The target was dUTP diphosphatase from Corynebacterium diphtheriae, the enzyme that hydrolyses dUTP to dUMP. The site was a surface made largely of loops, with strands and a short helical stretch alongside, and the binder was a 65-residue minibinder. All effects on binding were inferred from computed structures of the complex, so neither the structures nor the outcomes were measured.

Target sequence: MQKLHYKRLTKNALPPARAYRGDAGLDLHTDTPITIPSGAIRTVTTGLSVNIPYGYVGEVHIRSGMAFNYGLTLANNIGIIDHGYTGEIKLCIANLSEHSVKFPAGTRIAQLIIKKIELPYPVEIDTMPETERGDGGFGSTGH

Starting binder: DEDKEEEIAQLSQAIIATAERLRAGDYPDAMEREGDENYLEIAMRILREAGAGDVVEELKANYLQ

The predicted pose of the binder on its target:
Amino acid sequence: MQKLHYKRLTKNALPPARAYRGDAGLDLHTDTPITIPSGAIRTVTTGLSVNIPYGYVGEVHIRSGMAFNYGLTLANNIGIIDHGYTGEIKLCIANLSEHSVKFPAGTRIAQLIIKKIELPYPVEIDTMPETERGDGGFGSTGH
Amino acid sequence: DEDKEEEIAQLSQAIIATAERLRAGDYPDAMEREGDENYLEIAMRILREAGAGDVVEELKANYLQ
């Protein structure tokens, strides 16, 4: 069974954890109380550092309850944690609602999903090979 | 206030789930068990600091023996 090494950087950092066996994501919690005014973008800290294995990526996603109940999202959509990044996991949270939110420390704000990825070398070519689809994706003919 | 109460309830549910895992004892090794033990300790401290010490005592009585 593969392990994800992590370090707690602050006294109130909660270990990343799956609520239910088989869940895709590990819960990420705020390590401080937070206030996010209507329409604001705020940096939220977790007090956690993770060591992503080579050939994997950490993806940080807002929890569905945060989106549905409070109108919160990550300003960068999905947070990317690369192999070799060992700094604190910070969340850039945007409040799209008309209501300010105030949460205590320990709020489950986001989730971390670890994915295996390919790391291809990009190679420039002069001529794109002919394919059946060509440039016709999305029904476009050259818009 | 209602946001705070909801998030206290959510953290309480996470504490219960963690306690259930510890009771079941189905861990691949001691490091993973230690992680859950730390989660409980830290989460209960957070609830007390948020003024929910009564919730912590109820959780201990009902789920933590």

In the starting model, the binder's first helix lay against target Y70, F103, P104 and T107. Its second helix covered target L14 and P15 and made polar contacts with target K11 and N12. Each variant was built on the current lead, meaning the best design up to that point.

## Variant 1: E32R+R45K

Predicted binding deteriorated after E32R+R45K. Both positions were in the binder's second helix, where E32 had no lasting contact and R45 hydrogen-bonded to target N12 and the backbone of K11. The variant could not be placed reliably on the target. Lysine may be a poor substitute for arginine's hydrogen-bonding group, but the charge reversal at position 32 could also have been responsible.

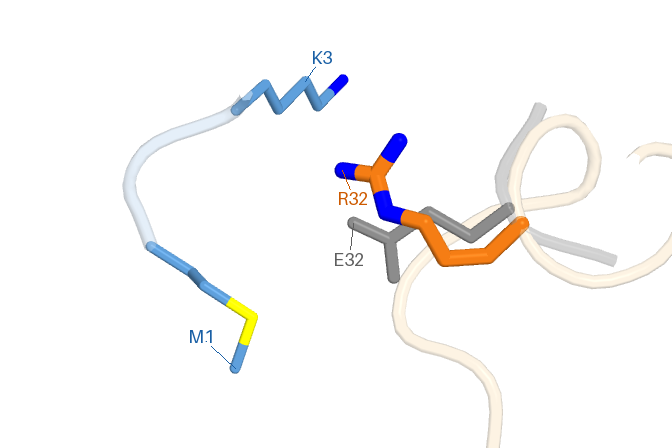
E32R overlaid on the earlier pose near target M1 and K3, with the old side chain gray, the new one orange and target residues blue. Dashes in these pictures mark polar contacts in a single prediction; the text follows the consensus of the predictions, so the two can differ.

## Variant 2: L11V+D29Y

With L11V+D29Y in place, the target was predicted to be engaged less well than by the current lead. Binder L11, in the first helix, had grazed target L14 and G106, while D29, in the binder's loop, had formed a salt bridge with target K3. No trustworthy pose emerged. Tyrosine cannot keep that charge pair and valine favors helices less than leucine does, so either mutation might have hurt.

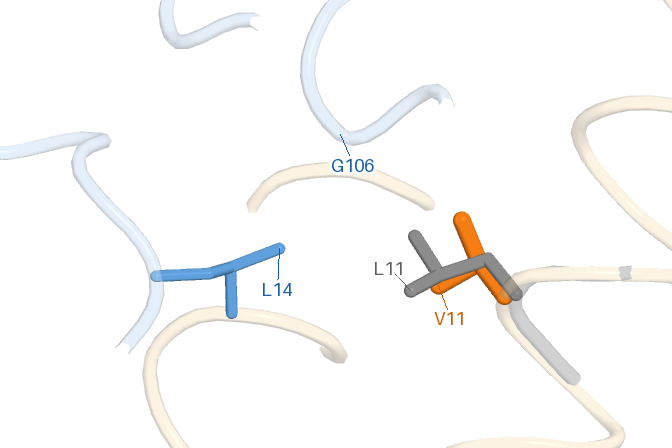
L11V overlaid on the earlier pose beside target L14 and G106.

## Variant 3: L11V+A43I

Engineering in L11V+A43I made the binder a looser partner in the prediction. Like L11, binder A43 had only brushed target L14, and the variant's placement was again uncertain. Isoleucine may have been too bulky there, although the recurrence of L11V made the valine a suspect too.

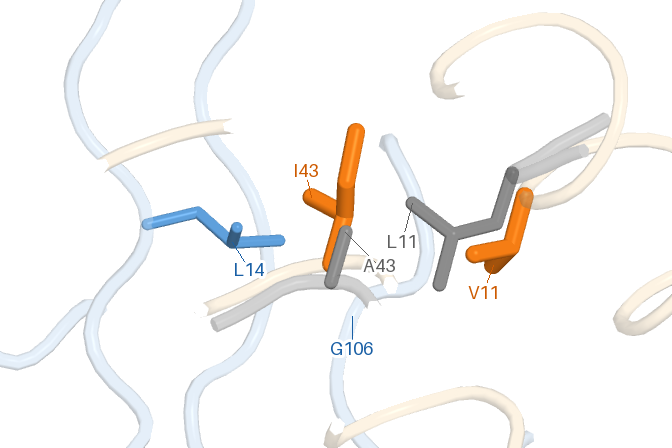
L11V+A43I superimposed on the earlier pose, with target L14 and G106.

## Variant 4: Y39K

For Y39K, predicted affinity decreased relative to the current lead. Binder Y39, in the second helix, had rested on target L14, P15, A17 and H29 and hydrogen-bonded to H29. With lysine, the complex had no well-defined arrangement. A flexible, charged chain probably could not replace a broad ring on this mostly nonpolar patch.

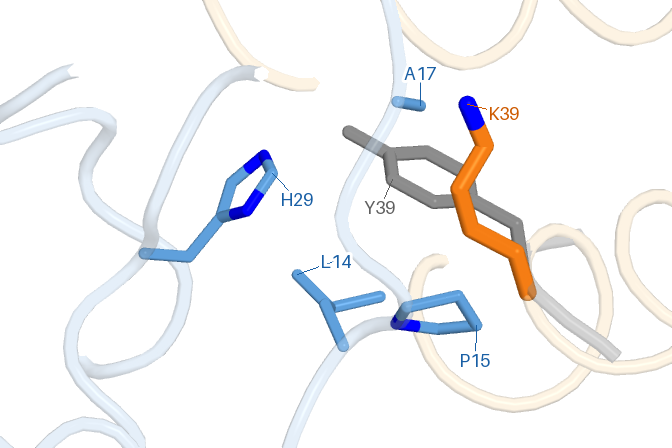
Y39K overlaid on the earlier pose among target L14, P15, A17 and H29.

## Variant 5: M31E+N38Q

Modelled binding improved after M31E+N38Q, and both second-helix mutations were carried forward. Binder M31 had made no persistent contact, whereas E31 formed a salt bridge with target K3, already the partner of binder D29. Binder N38 had skimmed target P15, and the longer Q38 also reached lightly toward Y6 and R8. The new charge pair was the more obvious explanation, but neither mutation was tested alone.

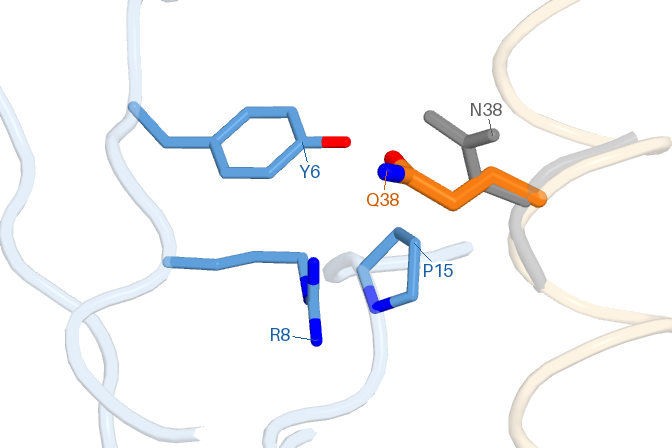
N38Q beside target Y6, R8 and P15.

## Variant 6: Q10L+R45D

With Q10L+R45D, the binder was expected to engage the target worse than the current lead did. Binder Q10 had hydrogen-bonded to target R108, which a leucine side chain cannot do. Binder R45 had sat near the like charges of target R8 and K11, so an acid might seem suitable, but aspartate is much shorter and cannot donate arginine's hydrogen bonds. Without a dependable pose, the cause stayed unresolved.

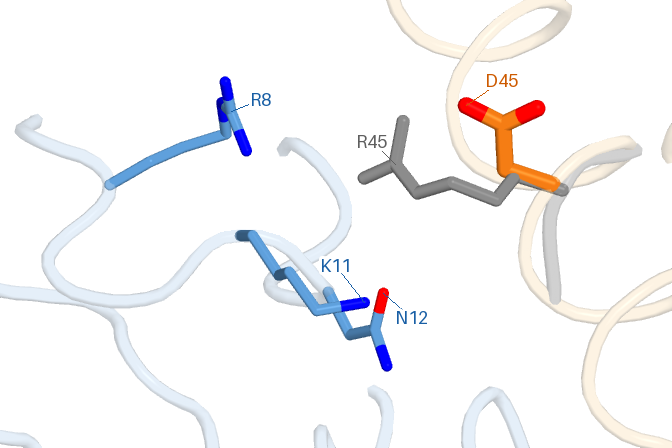
R45D near target R8, K11 and N12.

## Variant 7: K4W

Introducing K4W gave the target a far tighter predicted partner, which became the current lead. Binder K4, near the start of the first helix, had leaned only on target P104. W4 spread across target P33, K102, F103 and P104. Nearby, binder E7 gained packing against target Y70, and binder I8 against target P104. The large indole probably covered nonpolar surface that lysine had left exposed and helped seat this end of the helix.

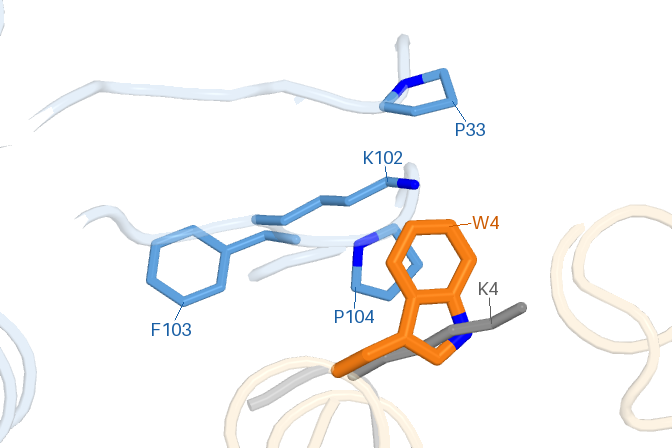
K4W with target P33, K102, F103 and P104.

## Variant 8: Q38N+I42M

For Q38N+I42M, computed affinity fell far below that of the current lead. Binder Q38 had made only glancing contacts, while I42 had nestled against target R8, N12 and L14. The variant found no convincing placement. Since asparagine at position 38 had been compatible with the starting pose, the loss of isoleucine's compact, branched shape seemed the likelier cause, though it was not isolated.

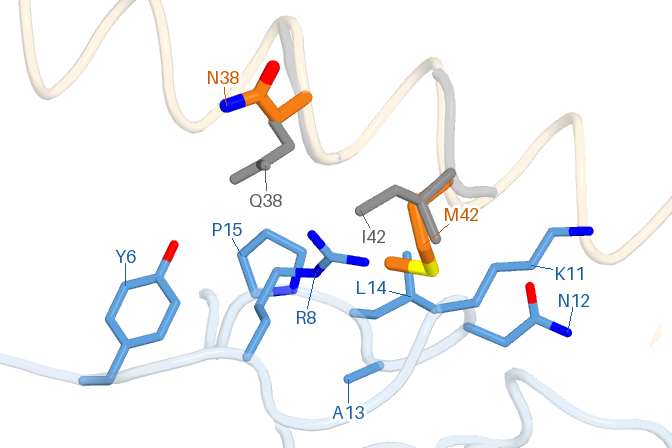
Q38N+I42M overlaid on the earlier pose, with target Y6, R8 and K11 through P15.

## Variant 9: R21E+D26Q

Predicted binding deteriorated sharply after R21E+D26Q. Binder R21, in the first helix, had hydrogen-bonded to the backbone of target A19, and binder D26, in the loop, had formed a salt bridge with the target's own R21. Neither replacement held a contact. Binder Q38 gained packing on target R8, but binder D3, E7 and I8 lost theirs on target F103, Y70 and P104, respectively. This suggested that the lost polar links had helped position the whole first helix.

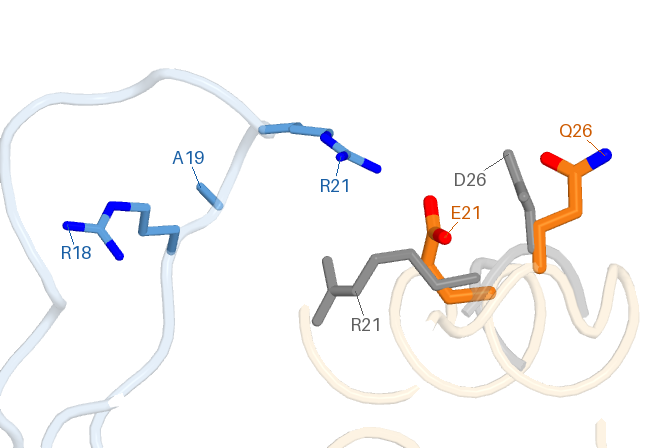
R21E+D26Q on the binder, near target R18, A19 and R21.

## Variant 10: Y39R

With Y39R in place, modelled engagement was poorer than for the current lead. Binder R39 lay on target P15 and A17 and hydrogen-bonded to the backbone of P15 and P16, but gave up tyrosine's contacts with L14 and H29. Binder Q38 and I42 settled onto target P15, while binder E7 lost its packing on target Y70 and binder Q10 its bond to target R108. Together with Y39K, this suggested that the patch suited an aromatic ring better than a long cation.

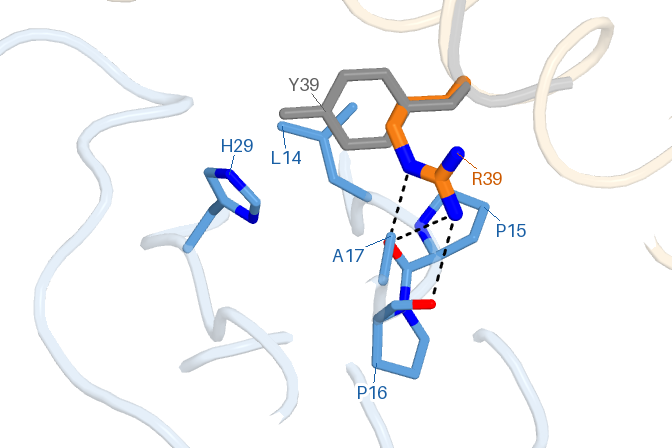
Y39R among target L14, P15, P16, A17 and H29.

## Variant 11: Y27M

Building in Y27M was predicted to leave the target with a looser partner. Binder Y27, in the loop, had no stable target contact, and M27 just grazed target R21. Binder R21 also gained a hydrogen bond to the backbone of target R18. These contacts did not explain the decline.

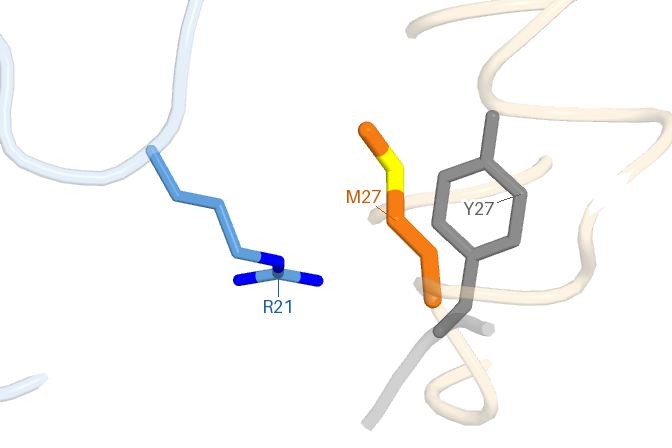
Y27M near target R21.

## Variant 12: W4K+E31M

For W4K+E31M, expected affinity dropped steeply relative to the current lead. Both mutations restored starting residues. Binder K4 kept only target P104, and the packing of binder E7 on target Y70 and binder I8 on target P104 disappeared. Binder M31 touched target K3 but could not form a salt bridge. This mirrored the K4W result, although the share due to position 31 remained unknown.

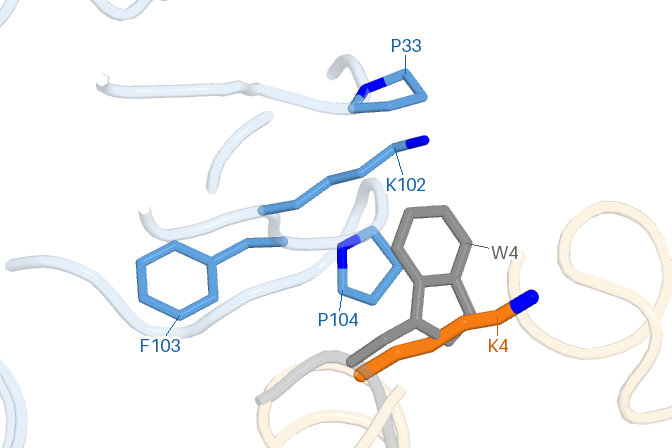
W4K with target P33, K102, F103 and P104.

## Variant 13: L11M+R45Q

Computed binding weakened after L11M+R45Q. Binder M11 packed against target P104 and G106, where leucine had made only light contacts, but binder Q45 kept none of arginine's interactions with target K11 and N12. Losing those hydrogen bonds may have outweighed both the added packing and the relief of charge repulsion, though a cost from methionine could not be excluded.

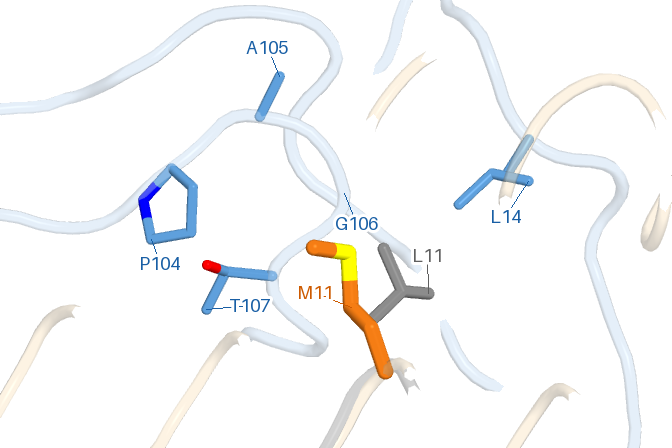
L11M beside target L14 and P104 through T107.

## Variant 14: E6F+I46V

With E6F+I46V, the target was predicted to be engaged about as well as by the current lead, which was retained. Binder F6 only skimmed target N69 and Y70, much as E6 had skimmed Y70. The smaller V46 kept target N12 and A105 but lost L14 and G106.

Elsewhere, binder L11 gained packing on target G106, and binder E32 a salt bridge with target K3. Binder Q10 now bonded to target R108 through its backbone, and binder I42 lost target N12. Gains and losses plausibly cancelled.

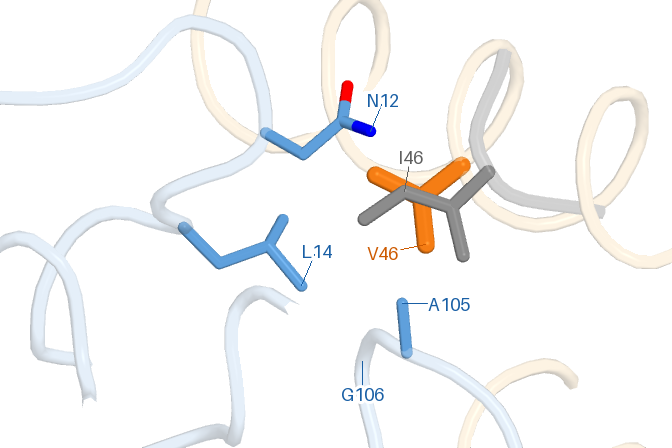
I46V among target N12, L14, A105 and G106.

## Variant 15: E7M+R45V

Adding E7M+R45V made the binder a much looser partner in the model. Binder E7 had hydrogen-bonded to target Y70 and lain against Y70, F103, P104 and T107. Valine at binder position 45 could not reproduce arginine's hydrogen bonds and is less suited to a helix. No reliable pose was obtained, and this variant alone could not separate the two effects.

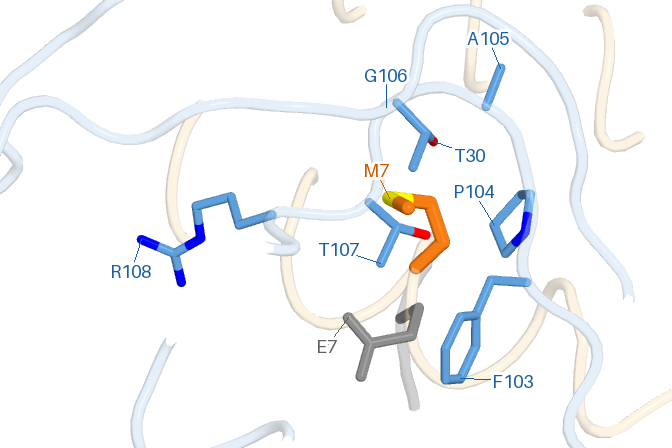
E7M overlaid on the earlier pose, with target T30 and F103 through R108.

## Variant 16: E7M+G35I

For E7M+G35I, predicted affinity increased relative to the current lead, and both mutations were kept. Binder M7 gave up the hydrogen bond to target Y70 but retained glutamate's packing partners and added target M66, consistent with a largely hydrophobic patch. In the second helix, I35 rested on target P15, which glycine had hardly reached. Binder Q38 gained packing on target R8, while binder Q10 lost its bond to target R108 and binder Y39 lost target A17.

Either mutation could have supplied the gain. Because M7 was accommodated here, R45V became the likelier source of the previous variant's decline.

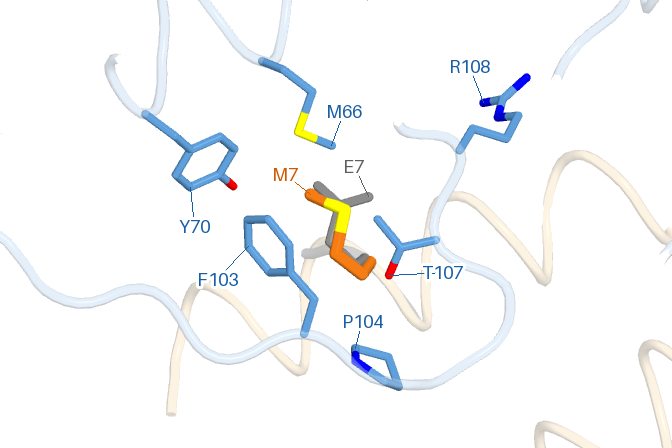
E7M with target M66, Y70, F103, P104, T107 and R108.

## What the target wants from a binder

The best design overall carried K4W+E7M+M31E+G35I+N38Q. It was predicted to bind far better than the starting binder, with a confidently modelled interface.

Final binder: DEDWEEMIAQLSQAIIATAERLRAGDYPDAEEREIDEQYLEIAMRILREAGAGDVVEELKANYLQ

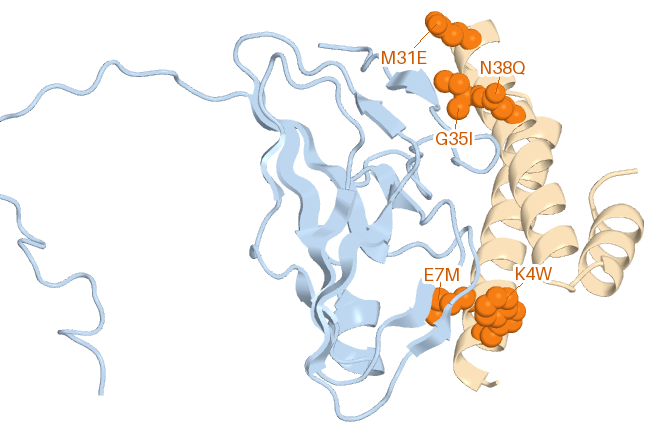
The whole final complex, with the target pale blue, the binder pale orange and side chains that differ from the start as orange spheres.

On the binder's first helix, the predictions favored broad nonpolar coverage around target F103 and P104. Tryptophan at position 4 had the clearest support, with M7 and I8 packing alongside. On the second helix, they favored tyrosine at position 39 against target L14, P15 and H29, surrounded by branched hydrophobic residues at 35, 42 and 46. Valine at 46 was tolerated in one pairing.

Around that core, the favored design used binder D29 and E31 to pair with target K3, binder Q38 to lie against target R8, and binder R45 and E49 to bond with target K11 and N12.

The predictions argued most directly against lysine at binder position 4 and lysine or arginine at 39. With less certainty, because the mutations came in pairs, they also discouraged replacing binder L11, I42, or R21 and D26 together. Every variant that removed binder R45 fared worse too, so nearby like charges were not reason enough to give up its hydrogen bonds.